# Side-chain swaps in a minibinder against RelE

The target was the addiction module toxin RelE, the toxin component of a bacterial toxin-antitoxin pair.

Target sequence: MTFNIDFDERAFKEWKNLDKTIRDQFKKKLRKLQHNPYTGATRLHGDLAGCFKIKLRASGFRLIYKVIDEEIVIWGIAVGKRERSNVYNIASERMR

The starting binder was a helical miniprotein of 63 residues: ERERVDAIRRSPPFRARMRFFVQVLFEAEDSGRAPSPAIRLVEREFDEFIAGFEALEAAADAD

Backbone model:
Amino acid sequence: MTFNIDFDERAFKEWKNLDKTIRDQFKKKLRKLQHNPYTGATRLHGDLAGCFKIKLRASGFRLIYKVIDEEIVIWGIAVGKRERSNVYNIASERMR
Amino acid sequence: ERERVDAIRRSPPFRARMRFFVQVLFEAEDSGRAPSPAIRLVEREFDEFIAGFEALEAAADAD
Repeated sequence: MTFNIDFDERAFKEWKNLDKTIRDQFKKKLRKLQHNPYTGATRLHGDLAGCFKIKLRASGFRLIYKVIDEEIVIWGIAVGKRERSNVYNIASERMR
Repeated sequence: ERERVDAIRRSPPFRARMRFFVQVLFEAEDSGRAPSPAIRLVEREFDEFIAGFEALEAAADAD
């Protein structure tokens, strides 16, 4: 079973604004998650309980996502850095 | 009005349009170097779609 990739429209705008190198790094991780969305996944807590993250250690970029099992979708909520835009706060606002 | 904007964001027609944009643009990046004219058209359509929705959001936030 292979999960499809979808995005919140605001998150996809953020995705398109990333450098291609950063998008390629995220895509490698997303490709693995599409086959096994919970294996090795980093779960978030608090306001983002039920959400997960992909962290790119070298660049500091993070992608916050949710797994929608009934739709077989990995849904991107927000893409960005913790320090500048505080991607966790942005994702939390989108989930309200 | 914010609740109405959020309802539109979650509506099936809105989500279907987003799924189309993501499926075309997200997958096209893996296949090529420079975007084809067709892909560039879809990119512009996405930008216009988002700009229109952002204008709707801004109107809802303003009084």

The site spanned a target strand carrying Ile5, Asp6 and Phe7, and neighboring helices carrying Glu9, Arg10, Phe12, Lys13, Trp15, Arg23 and Lys27. All effects on binding were estimated from modeled structures, and none was tested experimentally. Each design made one swap in the incumbent, the best design up to that point, and was compared with it.

## Design 1: F14Y

Phe14, in the binder's second helix, rested against target Glu9. In the prediction, F14Y probably left the binder holding the target less tightly.

Tyr14 kept that packing and added a hydrogen bond to Glu9. Elsewhere, binder Glu29 gained contacts, but binder Met18 lost target Phe12 and binder Phe46 lost target Lys13. The new hydrogen bond may not have repaid the disturbed packing. The starting design remained the incumbent.

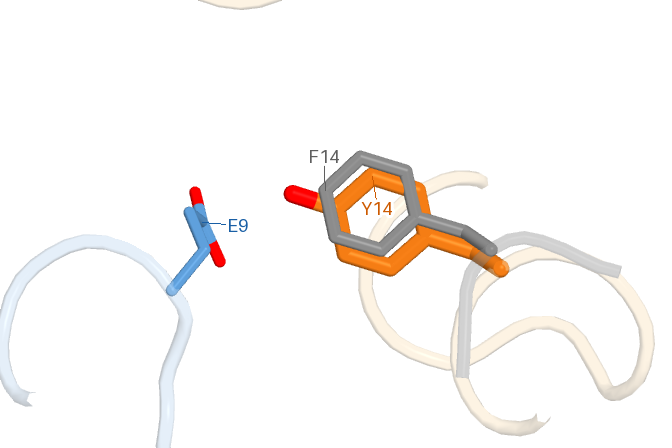
F14Y beside target Glu9, with the old side chain in gray, the new one in orange and target residues in blue. The close-ups each come from a single predicted structure, whose polar contacts are dashed; the text counts only contacts that most of the models share.

## Design 2: F26M

Binder Phe26, in the second helix, lay against target Ile5, Phe7, Trp15, Lys27 and Leu30, with a backbone hydrogen bond to Lys27. The predicted effect of F26M, relative to the incumbent, was to improve binding.

Met26 touched only Ile5, Trp15 and Lys27, and binder Glu27 lost its salt bridge to target Arg31. The contacts alone did not explain the gain, though a flexible nonpolar chain may have fitted this patch with less strain than a rigid ring. F26M was carried forward.

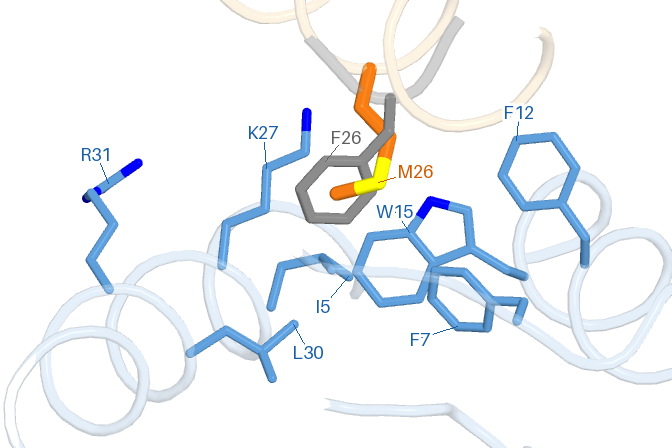
F26M among target Ile5, Phe7, Trp15, Lys27 and Leu30.

## Design 3: E1S

Glu1, at the binder's amino terminus, had no lasting contact with the target. When E1S was assessed, the binder was predicted to outperform the incumbent.

Ser1 made no lasting contact either, so the interface offered no explanation. An effect on overall charge or on the start of the first helix was possible. E1S joined F26M in the incumbent.

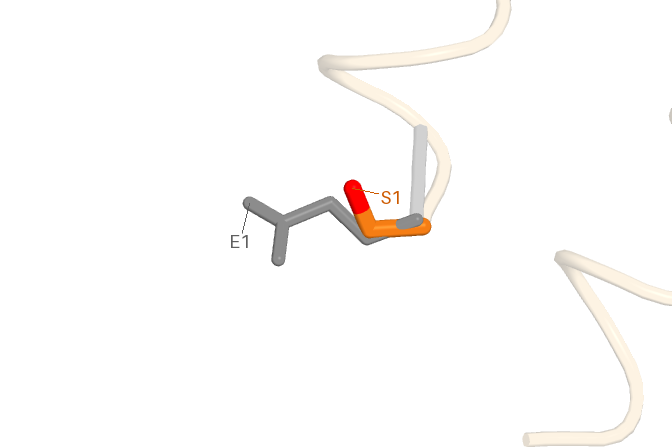
E1S, with no target residue near enough to be drawn.

## Design 4: E29D

Binder Glu29, in the second helix, formed salt bridges with target Arg23 and Lys27, touched Lys20 and sat near the like-charged Asp24. E29D gave no predicted change in binding.

Asp29 kept the salt bridges, stayed near Asp24 and leaned on Lys27 in place of Lys20. The negative charge appeared to matter more than the length of the chain carrying it. Glu29 was retained.

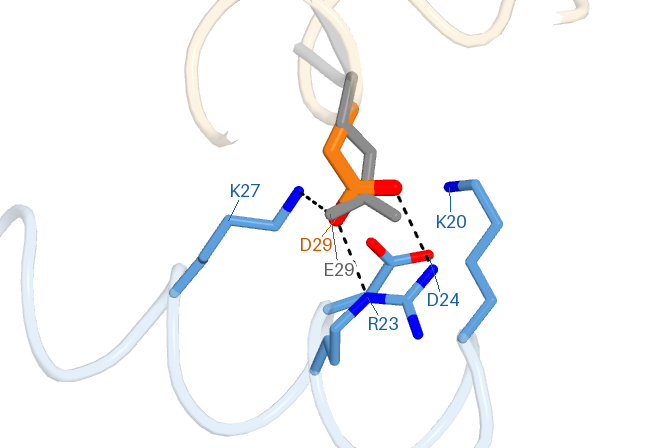
E29D with target Lys20, Arg23, Asp24 and Lys27.

## Design 5: R15P

In the incumbent, Arg15 of the second helix formed a salt bridge with target Glu71. As modeled, R15P probably loosened the binder's hold on the target.

Pro15 made no persistent target contact. Losing the charge pair was one likely cost, and proline, which lacks a backbone amide hydrogen, may also have distorted the helix. The swap was dropped.

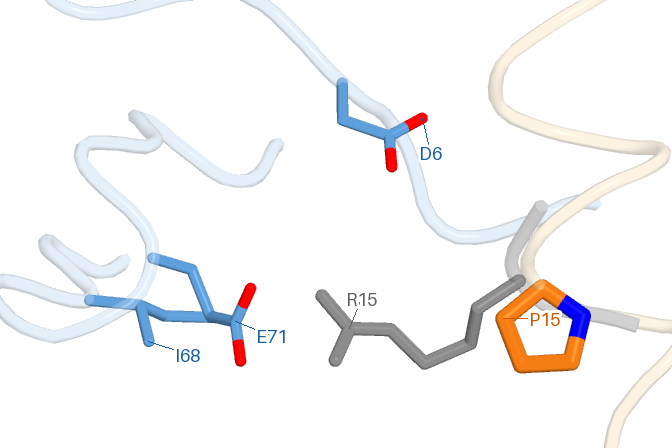
R15P near target Asp6, Ile68 and Glu71.

## Design 6: R2A

Binder Arg2, in the first helix, sat close to another positive charge, target Arg96. Relative to the incumbent, R2A did essentially nothing to predicted binding.

Ala2 did not engage the target, and binder Glu29 lost its contact with target Lys20. The repulsion that was removed had presumably been weak, as is common between mobile side chains near chain ends. The incumbent kept Arg2.

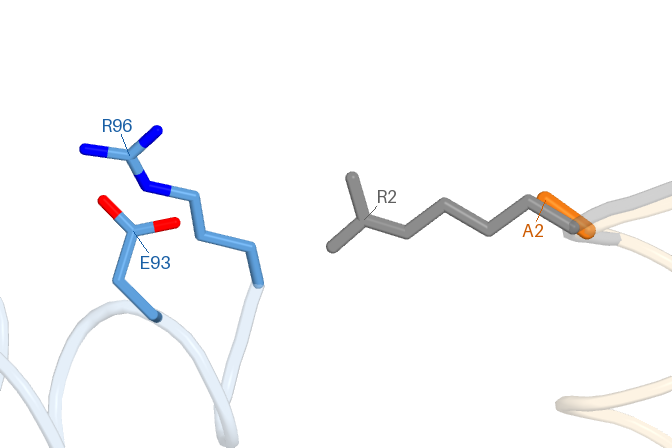
R2A near target Glu93 and Arg96.

## Design 7: I50Y

Ile50, in the binder's third helix, touched only target Glu9. On assessment, the I50Y binder outperformed the incumbent in predicted binding.

Tyr50 lay across target Glu9, Arg10 and Lys13, and binder Glu57 gained a salt bridge to Arg10. In exchange, binder Glu54, Met26 and Glu29 lost contact with target Lys13, Trp15 and Lys20, respectively. The longer side chain probably helped by covering the aliphatic stems of the charged target residues. I50Y was carried forward with E1S and F26M.

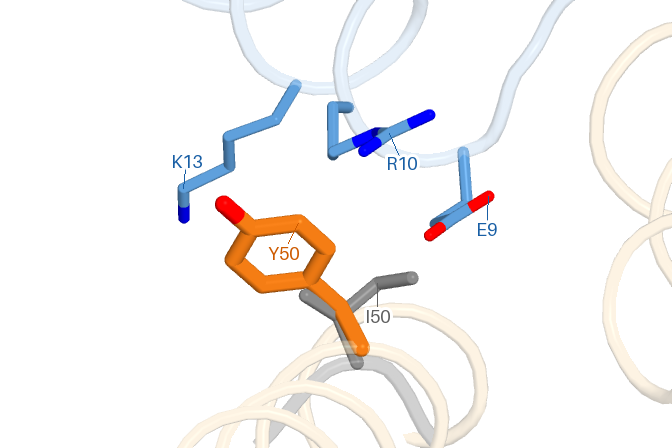
I50Y with target Glu9, Arg10 and Lys13.

## Design 8: M26L

Binder Met26 now rested on target Ile5 and Lys27. M26L brought no change in computed binding.

Leu26 kept Ile5 and traded Lys27 for target Trp15. The patch seemed to accept either medium-sized nonpolar side chain, whatever its exact partners. Met26 stayed in the incumbent.

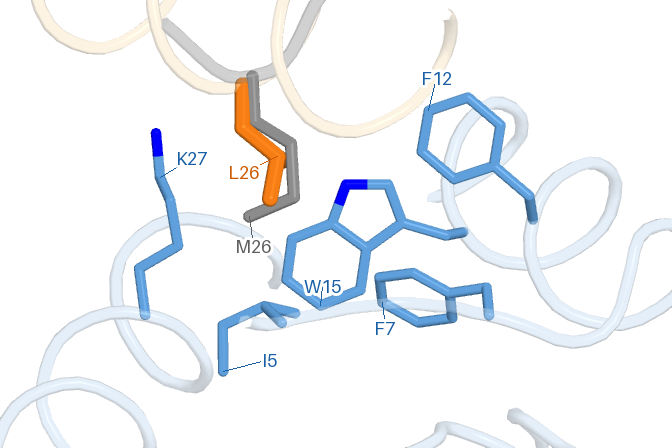
M26L among target Ile5, Phe7, Phe12, Trp15 and Lys27.

## Design 9: V22T

Binder Val22, in the second helix, sat against the target's aromatic Phe7 and Phe12. By the prediction, V22T probably left the binder holding the target just as tightly.

Thr22 touched the same residues, while binder Met26 regained target Trp15 and binder Glu29 regained target Lys20. Threonine has nearly the shape of valine, which likely preserved the fit despite the added hydroxyl. The swap was not adopted.

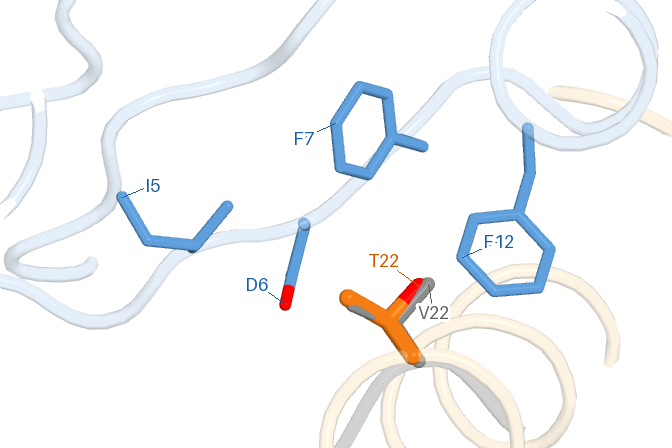
V22T with target Ile5, Asp6, Phe7 and Phe12.

## Design 10: M26F

This swap returned phenylalanine to binder position 26, where methionine touched target Ile5 and Lys27. The modeled effect of M26F was to reduce binding relative to the incumbent.

Phe26 recovered its original contacts with target Ile5, Phe7, Trp15, Lys27 and Leu30, including the backbone hydrogen bond. The result agreed with Design 2 and suggested that the ring, although it reached more residues, fitted less comfortably. Met26 was kept.

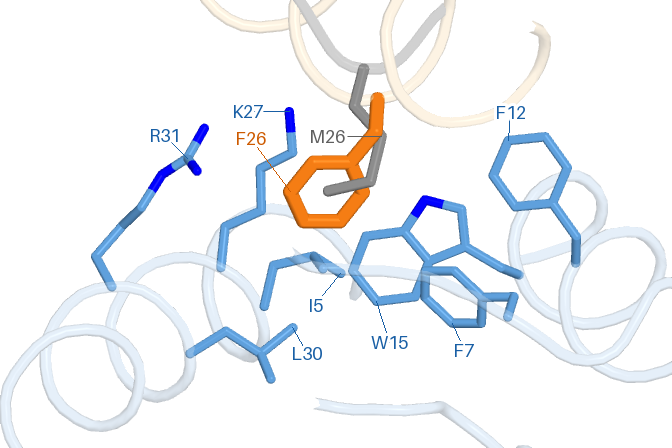
M26F among target Ile5, Phe7, Trp15, Lys27 and Leu30.

## Design 11: E29D

E29D was tried again, now with Tyr50 present and binder Glu29 still paired with target Arg23 and Lys27. In this assessment, the binder was predicted to perform like the incumbent.

Asp29 held the salt bridges, added a backbone hydrogen bond with target Lys20 and came near target Asp24. As before, either acid seemed able to serve this basic patch. The incumbent was unchanged.

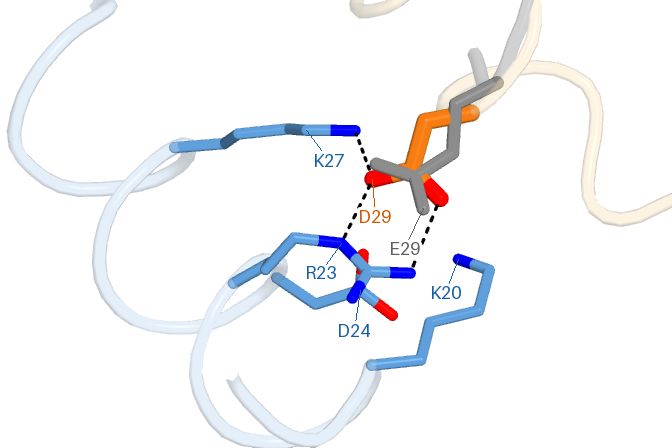
E29D beside target Lys20, Arg23, Asp24 and Lys27.

## Design 12: M18K

Binder Met18, in the second helix, was tucked against target Glu9 and Phe12. M18K gave a far worse predicted binder.

Lys18 left Phe12, formed a salt bridge with target Asp6 and a hydrogen bond to the Phe7 backbone, and touched Phe7, Glu9 and Trp75. Binder Gln23 and Met26 gained contacts, but binder Arg9 and Arg15 lost their salt bridges to target Asp8 and Asp6, and binder Val22 lost Phe7. A charge in this nonpolar position probably paid heavily for shedding water and upset the neighboring pairs. Met18 was retained.

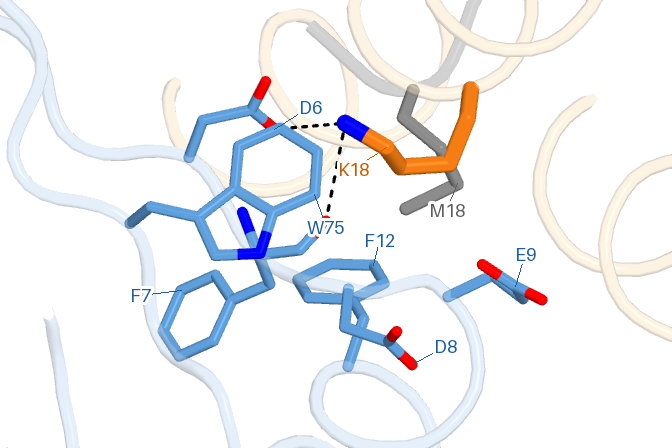
M18K with target Asp6, Phe7, Asp8, Glu9, Phe12 and Trp75.

## Design 13: Y50R

Binder Tyr50 covered target Glu9, Arg10 and Lys13. Y50R was expected to leave the binder bound about as tightly as before.

Arg50 lay along Glu9 and Lys13, despite sharing the latter's charge, and binder Met26 regained target Trp15. Tyrosine and arginine both reached Lys13 whereas isoleucine had not, so reach may have mattered more than aromaticity. The incumbent kept Tyr50.

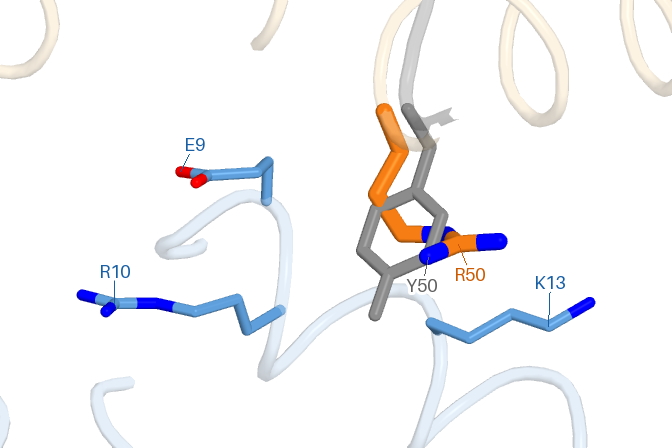
Y50R with target Glu9, Arg10 and Lys13.

## Design 14: V22I

This swap added a carbon to binder Val22, which contacted target Phe7 and Phe12. Compared with the incumbent, V22I had essentially no effect on modeled binding.

Ile22 kept those partners and also reached target Asp6. Nearby, binder Arg15 traded target Glu71 for the Phe7 backbone, and binder Met26 traded target Ile5 for Trp15. Together with V22T, this suggested a position tolerant of different beta-branched side chains. Val22 stayed.

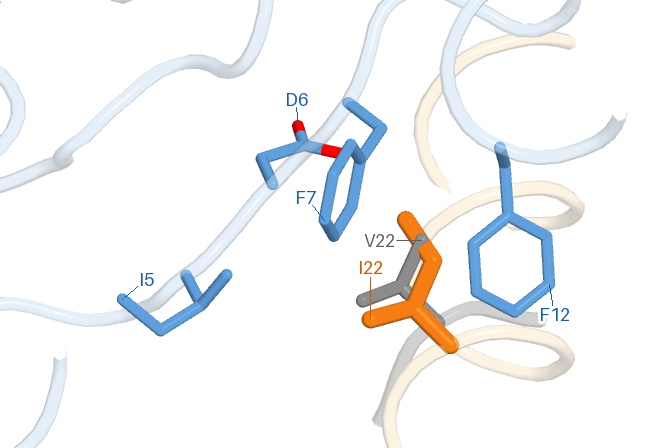
V22I with target Ile5, Asp6, Phe7 and Phe12.

## Design 15: M18R

Arginine replaced binder Met18, the neighbor of target Glu9 and Phe12. When M18R was assessed, the binder was predicted to underperform the incumbent by a wide margin.

Arg18 formed a salt bridge with Glu9, hydrogen-bonded to the target's Phe7 backbone and lay against Phe7, Asp8 and Glu9. As with lysine, this position lost Phe12, and binder Arg9 and Arg15 lost target Asp8 and Asp6. The shared pattern implied that new polar contacts could not make up for methionine's nonpolar fit and the surrounding salt bridges. The swap was dropped.

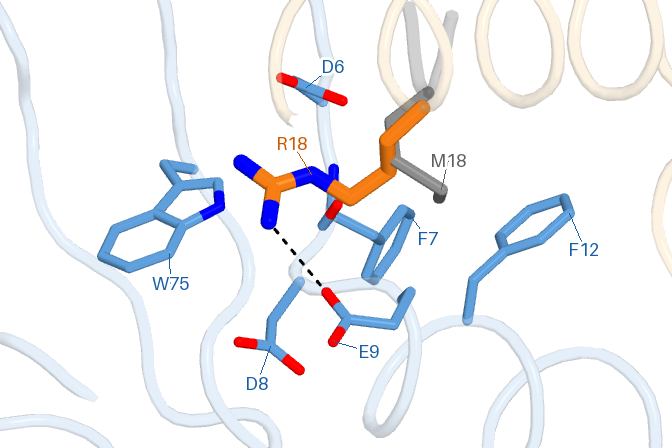
M18R with target Asp6, Phe7, Asp8, Glu9, Phe12 and Trp75.

## Design 16: M26E

Glutamate replaced binder Met26, which touched target Ile5 and Lys27. M26E yielded a far worse binder in the prediction.

The variant could not be placed reliably on the target, so its contacts were unknown. A plausible cause was the cost of burying a carboxylate in a largely hydrophobic patch, even with Lys27 nearby. The incumbent stood.

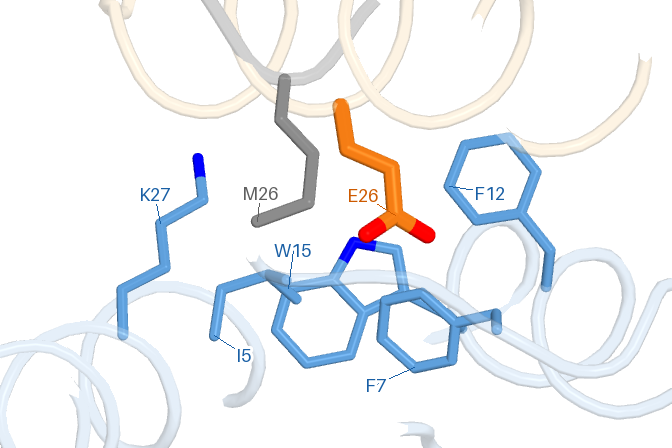
M26E, laid onto the earlier design's pose, with target Ile5, Phe7, Phe12, Trp15 and Lys27.

## The final design: E1S, F26M and I50Y

The best design overall was Design 7: SRERVDAIRRSPPFRARMRFFVQVLMEAEDSGRAPSPAIRLVEREFDEFYAGFEALEAAADAD

It was predicted to bind far better than the starting design, and its interface was modeled with confidence.

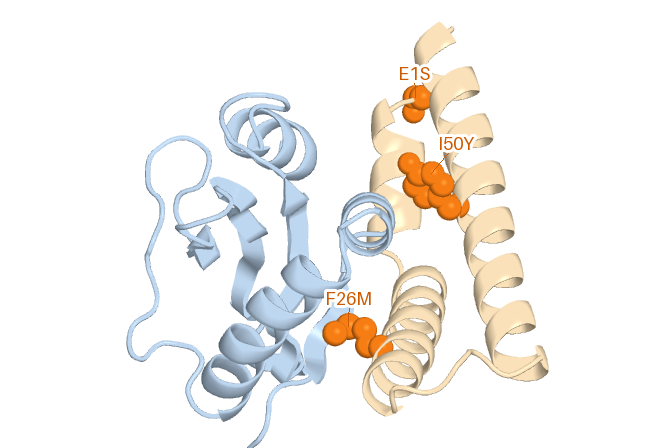
The final complex, with the target in pale blue, the binder in pale orange and the side chains that differ from the start as orange spheres.

## What the target wanted from a binder

The predictions favored a nonpolar stripe on the binder's second helix, with Met18, Val22, Leu25 and Met26 facing the target patch around Ile5, Phe7 and Phe12. Position 18 did much better with methionine than with lysine or arginine. Position 26 suited methionine or leucine, and position 22 accepted valine, threonine or isoleucine. On the third helix, position 50 favored a long side chain, tyrosine or arginine, spanning target Glu9 and Lys13.

Complementary charges surrounded this core. Binder Arg9, Arg15 and Arg19 met the target's acidic Asp6, Asp8, Glu9 and Glu71. Either acid at binder position 29 paired with target Arg23 and Lys27, and binder Asp30 also met Lys27. Away from the interface, serine was preferred to glutamate at position 1 for reasons that remained unclear.

The predictions weighed most heavily against a positive charge at position 18 or glutamate at position 26. They also disfavored proline at 15, tyrosine at 14 and phenylalanine at 26. Extra hydrogen bonds or a longer set of contacts were poor guides to predicted binding, which tended to favor an undisturbed nonpolar core with the charges kept at its rim.